User: The target is a peptidyl-prolyl cis-trans isomerase from a Chloroflexota bacterium: MDQDKAATVELDNGGSFTFTLHADKAPRTVDNFIAKATSGFYDGLSFHRVVPGFVAQGGDPKGTGTGGGSQPTELNDLPFDKGAVGVARGGDISVSNDAQWFVCTGDAPHLDGKYTNFGTITAGQDVVDRITVGTRIKSIGVA

The starting binder is a nanobody: QVQLQESGGGLVQPGGSLRLSCAASGTGFRLIEHGWYRQAPGKERELVASISVFDLTDYAESVEGRFTISRDNVKNTLYLQMNSLKPEDTAMYYCRDEDSGSWGQGTQVTVSS

Co-folded model of the target and the binder:
């Protein structure tokens, strides 16, 4: 690919944020995210878990943290600095959730090399930093 | 460095319940991946349950449906709710910080037969 696509997330609170999708670093994860975003899978889903100074986590179709399926973890050398976008997982490093994702609201170097990093915020970090539990995704556009 | 202190073990009859706690302290503001392990006399230490920094959980097959791992991120405390206890659950139970590899001292759980 000659240029990475970007995702723009519109929130139900009137805010929006945009992040680059790192298809060269996490190609299967990015393909899955685009497919879900463009089909409306995330529309109306919430950020069910927000930890100040760490992450805003969402994308669970159940809204509880227990939902989503599995996809392979795609480890890479991208750091989890503030604004990094990653995929949640359990204890098995080789298996990641296929629906739940997070945006870093602070630096999280303890995640480096252990989680799929598939995006970086390019606009709207201030919107992400103000996300609260229960904030819903209105839509996600990919261009 | 992370410091871990387990509590809540004891003697219980088969079918009973116990709730183990693991108080975590140390430097930094990041959330820590944790696991509960157990070691019976003459056996190797085995993973019982784990919880990731994103609150996704995994369980050993032998305890699934009976044990529940949870965490209070404000208190930095890890829990293991143990229901329907069996004599084979008798062991020393340890919590572990999976990032640093640090272990607690352990708390004994004894299920009378």
């Amino acid at each position: 690919m000659d240029q990475d696509k970007a995702a723009t997330v519109e929130l139900d609170n009137g805010g929006s944020f945009t992040f680059t999708l790192h298809a060269d670093k996490a190609p299967r994860t990015v393909d899955n995210f685009i497919a879900k975003a463009t089909s409306g899978f995330y529309d109306g889903l919430s950020f069910h878990r927000v930890v100040p100074g760490f992450v805003a986590q969402g994308g669970d179709p159940k809204g509880t943290g227990t939902g989503g399926g599995s996809q392979p973890t795609e480890l890479n050398d991208l750091p989890f600095d503030k604004g990094a976008v990653g995929v949640a997982r359990g204890g098995d490093i080789s298996v990641s959730n296929d629906a739940q994702w997070f945006v870093c609201t602070g630096d999280a170097p303890h995640l480096d090399g252990k989680y799929t990093n598939f995006g970086t915020i390019t606009a709207g970090q201030d919107v992400v930093d103000r996300i609260t539990v229960g904030t819903r995704i209105k839509s996600i556009g990919v261009a | 460095q992370v410091q871990l202190q387990e509590s809540g073990g004891g003697l219980v009859q088969p079918g009973g319940s116990l709730r183990l706690s693991c108080a975590a302290s140390g430097t930094g503001f990041r959330l820590i991946e944790h696991g509960w392990y157990r070691q019976a006399p003459g056996k190797e230490r085995e993973l019982v349950a784990s919880i990731s920094v994103f609150d996704l959980t995994d369980y050993a097959e032998s305890v699934e449906g009976r044990f529940t791992i949870s965490r209070d991120n404000v208190k930095n405390t890890l829990y293991l709710q143990m229901n329907s206890l069996k004599p084979e659950d008798t062991a020393m139970y340890y919590c572990r910080d999976e990032d640093s590899g640090s272990w607690g001292q352990g708390t004994q759980v004894t299920v009378s037969s």

How does it sit on the target?

Model: Nothing here has been assayed; all structures and effects on binding are model predictions. Numbering is sequential along each chain, not an antibody scheme.

In the binder's CDR2, F54 lies in a pocket lined by target F54, V55, Q57, A88, F102, L111 and Y115. Beside it, binder D55 forms a salt bridge with target R49, and binder L56 rests on target A88 and R89. CDR1's E33 pairs with target R89 and hydrogen-bonds to Y115, while CDR3's D99 pairs with target K114.

User: Does S52D/F54I make this a better or a worse binder?

Model: A far worse binder, by prediction. Binder S52 originally hydrogen-bonds to the backbone of target R89 and touches G90, while binder F54 fills the pocket. The variant has no reliable pose, so its contacts are unknown, and neither mutation can be blamed alone. The starting design remains the parent sequence.

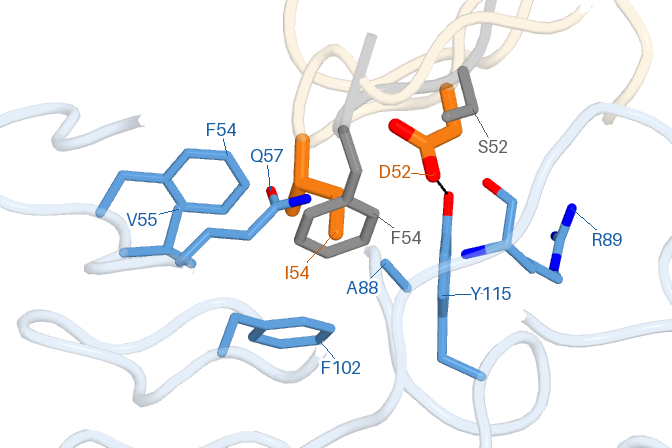
S52D/F54I near target F54, R89 and F102, with old side chains gray, new ones orange and target residues blue. Each close-up shows one of several predicted models, with close polar atoms joined by dashes; the text counts only contacts that most of the models share.

User: Will S50E/L56Y let the binder engage the target more strongly?

Model: No, less strongly, the model predicts. In the parent sequence, S50 only grazes target G91, and L56 lies against target A88 and R89. Both replacements are larger and might crowd this edge, but the variant cannot be placed with confidence. Neither is kept.

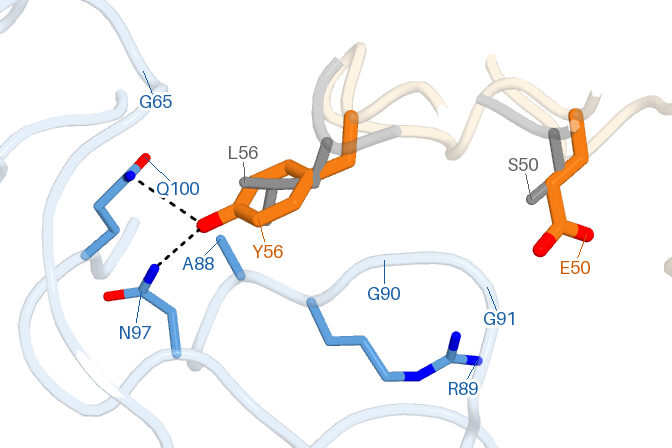
S50E/L56Y near target A88, R89 and G91.

User: How is the thermodynamic favourability of binding affected by V53A?

Model: It is predicted to go up. Binder V53 touches target F54 and makes a backbone hydrogen bond to target R49. Alanine gives up the first contact and keeps the second, so perhaps a smaller side chain lets the loop settle more easily. V53A joins the parent sequence.

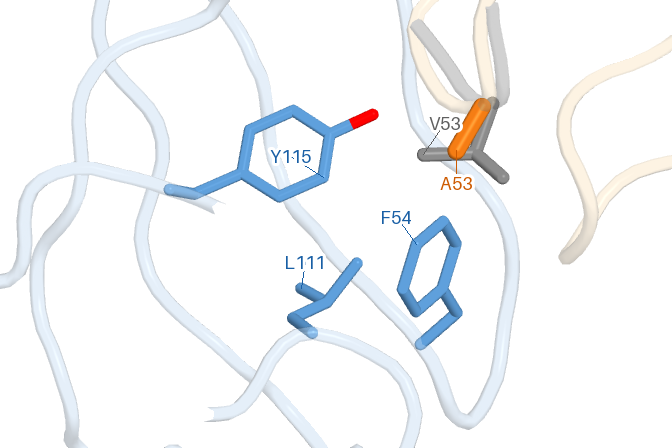
V53A beside target F54, L111 and Y115.

User: How does E98D/G101E change binding?

Model: It leaves predicted binding about as is. Neither CDR3 position makes lasting contact with the target before or after, which probably explains the indifference. The parent sequence stands.

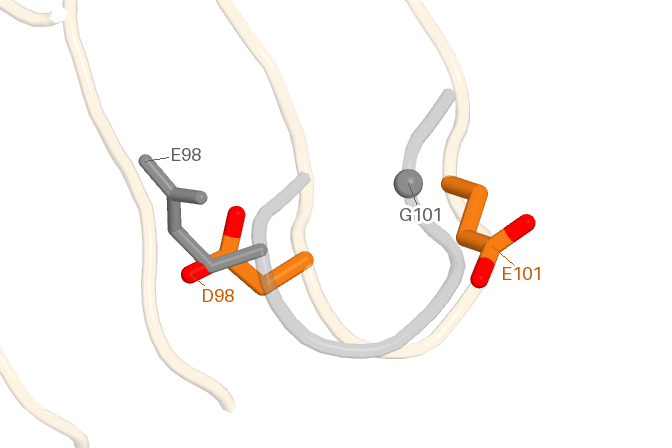
E98D/G101E, with no target residue close enough to draw.

User: Is binding lower or higher after D99N?

Model: Neither; it is computed to be essentially the same. Binder D99 loses its salt bridge with target K114, and the neutral asparagine only brushes target H110 and K114. That ion pair seems to add little, as is common when water can compete for the charges. D99 stays.

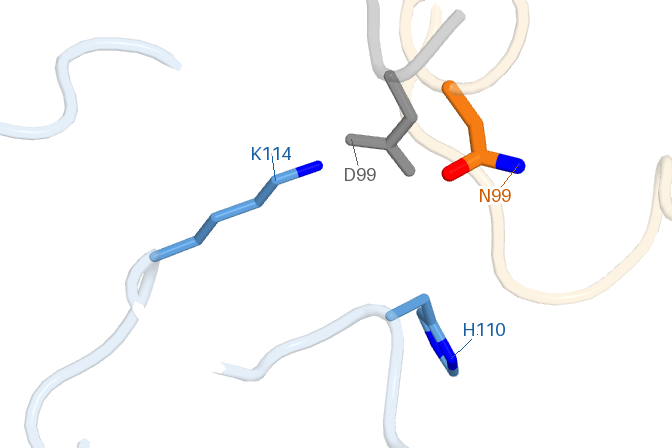
D99N near target H110 and K114.

User: Is the binder better or worse with F54R?

Model: Far worse, in the prediction. The binder's phenylalanine lies against target F102, L111 and the rest of the pocket, whereas arginine yields no dependable pose. Burying a positive charge among largely nonpolar walls, near target R49, is probably costly. The mutation is dropped.

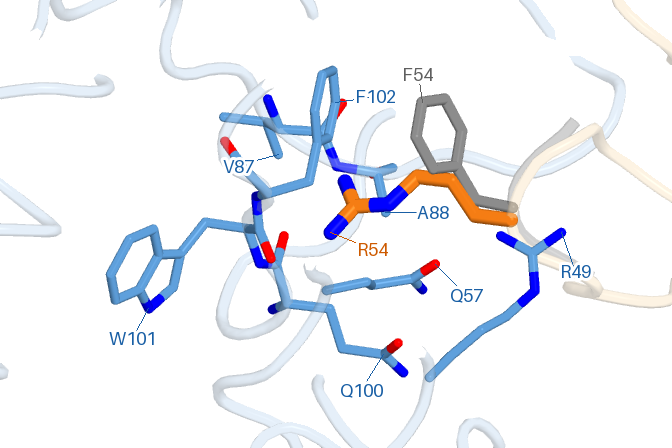
F54R laid onto the earlier design's pose, near target R49, Q57 and F102.

User: Will L56F make the binder engage more strongly?

Model: No, about as strongly, according to the model. In the current parent sequence, L56 touches target R89 and N97. Phenylalanine also reaches A88, G90 and Q100, so there is room for a ring, but the broader contact brings no evident gain. L56 stays.

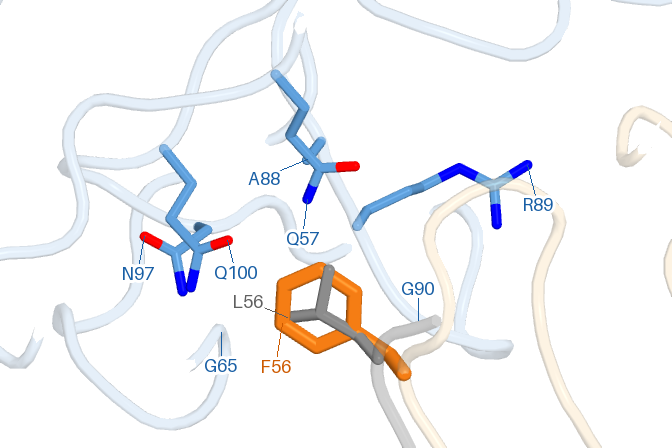
L56F beside target A88, R89, G90, N97 and Q100.

User: What does L31W do to the favourability of binding?

Model: It is predicted to be essentially unaffected. Binder L31 rests on target F54 and H110. Tryptophan rests on V51 and F54 instead and retains the backbone hydrogen bond to H110, but binder E33 loses its hydrogen bond to target Y115. Gains and losses may cancel, and L31 is retained.

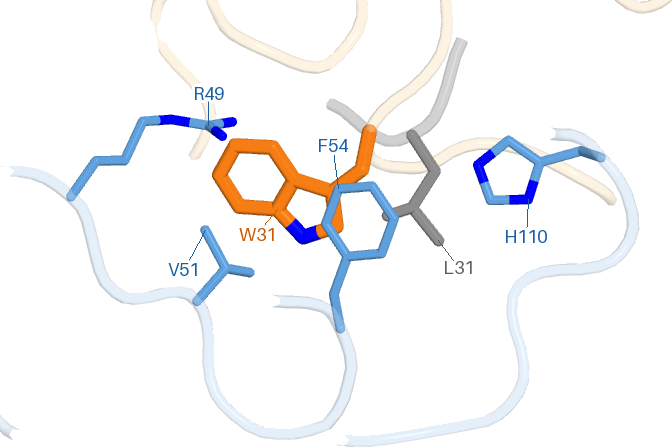
L31W near target V51, F54 and H110.

User: How does F54E change binding?

Model: It erodes predicted binding severely. The ring's packing in the pocket gives way to a variant with no trustworthy pose. Glutamate would have to shed water to enter, and these walls probably offer little in return. The parent sequence is unchanged.

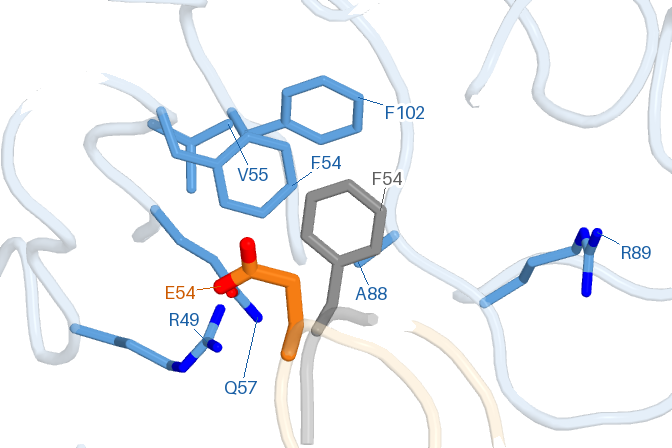
F54E laid onto the earlier design's pose, near target F54, Q57 and F102.

User: Does R30P leave binding lower or higher?

Model: Neither; the prediction is essentially the same. Binder R30 leans on target V51, while proline just skims target R49 and F54. The binder also loses the E33 hydrogen bond to target Y115 and the D99 salt bridge with target K114. The contacts do not explain why this costs so little. R30 stays.

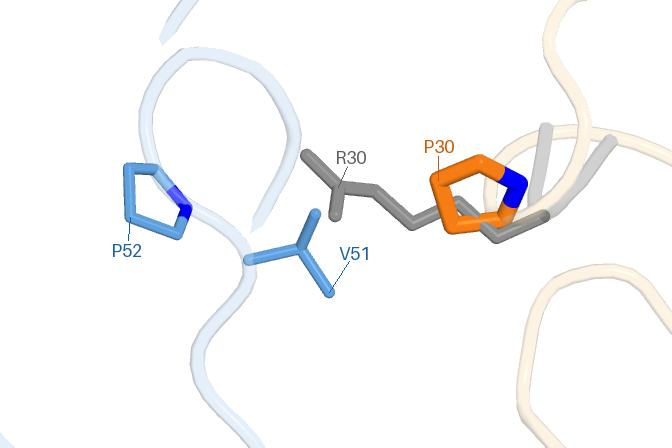
R30P near target V51 and P52.

User: Does E33D give a better or a worse binder?

Model: A better binder, as modelled. Like glutamate, aspartate forms a salt bridge with target R89 and a hydrogen bond with target Y115. The partners are the same, so the reason is uncertain, though a shorter side chain may lose less freedom on binding. E33D is carried forward.

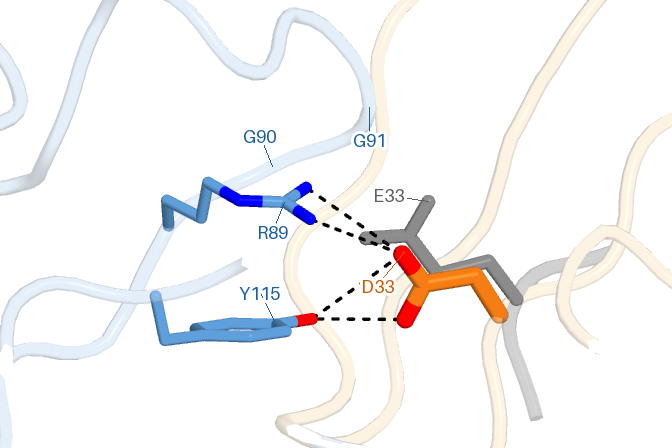
E33D beside target R89 and Y115.

User: Will the binder engage more strongly with F54Q?

Model: No, it is expected to engage less strongly. Glutamine keeps the backbone hydrogen bond to target Q57 and still touches A88, F102 and Y115, but loses the packing against target F54, V55, Q57 and L111. A neutral amide apparently fits, yet covers the nonpolar lining poorly. It is not adopted.

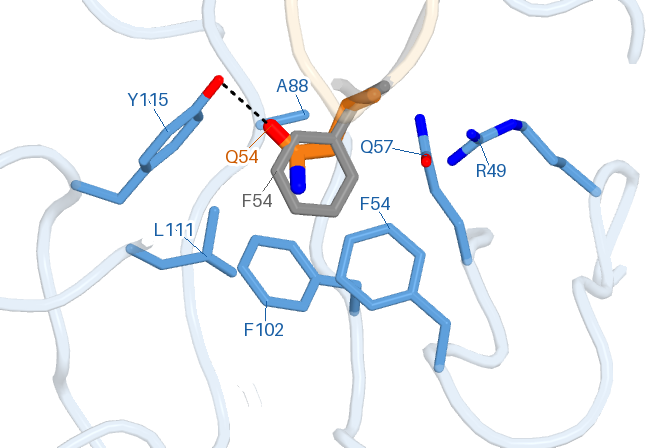
F54Q among target F54, A88, F102, L111 and Y115.

User: How does I32A affect the favourability of binding?

Model: It goes up in the prediction. Binder I32 presses against target H110, which alanine hardly reaches. Less contact does not itself explain a gain, although removing a branched side chain may ease the fit of CDR1. I32A enters the parent sequence.

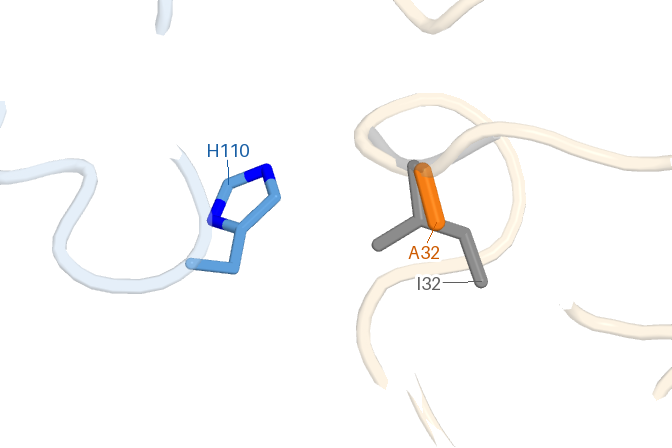
I32A beside target H110.

User: Briefly, what does F54M/G101E do to binding?

Model: It boosts predicted binding. Methionine, flexible and nonpolar, touches the same pocket residues as phenylalanine and preserves the backbone hydrogen bond to target Q57. Binder A53 now packs against target Y115, and binder L56 trades target N97 for G90. Binder position 101 still has no steady contact. That makes methionine a plausible cause, but neither mutation is tested alone, so the gain belongs to the pair. Both are carried forward.

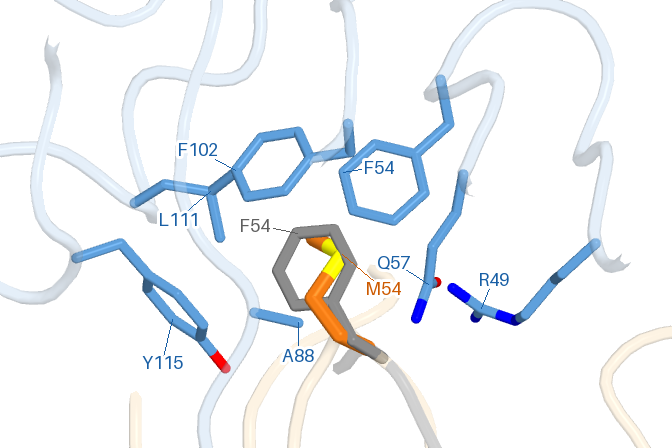
F54M, from the F54M/G101E variant, among target F54, Q57, F102, L111 and Y115.

User: Is binding lower or higher after M54V?

Model: Lower, by prediction. Valine holds the backbone hydrogen bond to target Q57 and touches A88, F102 and Y115, but no longer packs against target F54, V55, Q57 or L111. Binder L56 picks up target A88, evidently without making up the loss. Being nonpolar seems insufficient if the side chain is too short to span the pocket. M54 stays.

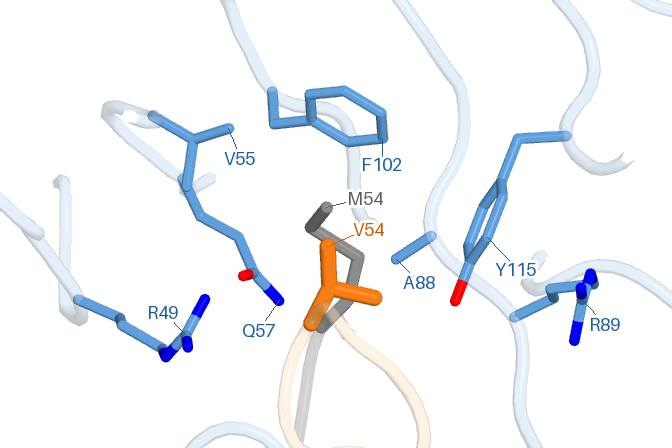
M54V near target V55, A88, F102 and Y115.

User: Does M54D make it a better or a worse binder?

Model: A far worse binder, the model predicts. Methionine reaches across the pocket, while the aspartate variant has no credible pose. A short, charged side chain probably both leaves space empty and pays heavily for losing its water. The parent sequence stands.

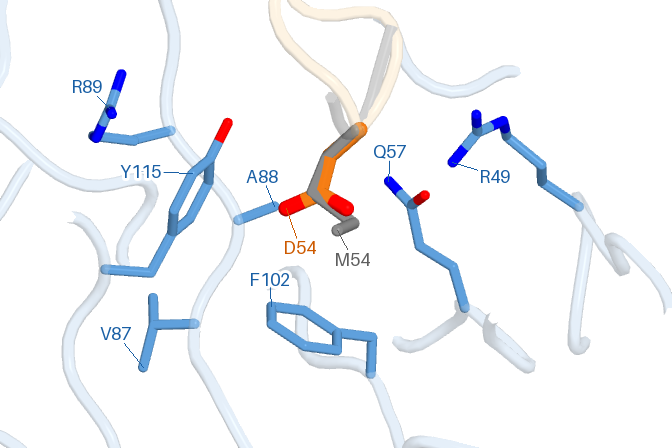
M54D laid onto the earlier design's pose, near target R49, Q57, F102 and Y115.

User: Which design comes out best overall?

Model: The one carrying I32A/E33D/V53A/F54M/G101E. It is predicted to bind far better than the starting design, and its interface is modelled with confidence.

Its sequence is: QVQLQESGGGLVQPGGSLRLSCAASGTGFRLADHGWYRQAPGKERELVASISAMDLTDYAESVEGRFTISRDNVKNTLYLQMNSLKPEDTAMYYCRDEDSESWGQGTQVTVSS

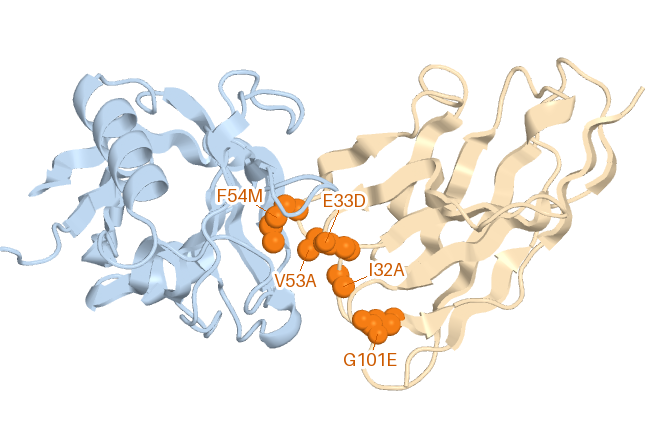
The final complex, with the target pale blue, the binder pale orange and side chains that differ from the start as orange spheres.

User: What does this target want from a binder?

Model: Above all, the predictions favor a large, uncharged, nonpolar side chain at binder position 54, methionine or phenylalanine, spanning the pocket from target A88 and F102 to F54 and L111. Around it they favor alanine at binder positions 32 and 53, and aspartate over glutamate at 33, facing target R89 and Y115.

The best design also keeps binder D55 paired with target R49, and hydrogen bonds from binder S52 and D58 to the backbone of target R89 and G91, though none of these is tested alone. Extra bulk at binder positions 31 and 56 brings no predicted benefit, and the charges at 30 and 99 appear dispensable.

The predictions argue against S52D/F54I and S50E/L56Y as pairs, against valine or glutamine at position 54, and most firmly against putting a charge of either sign into that pocket.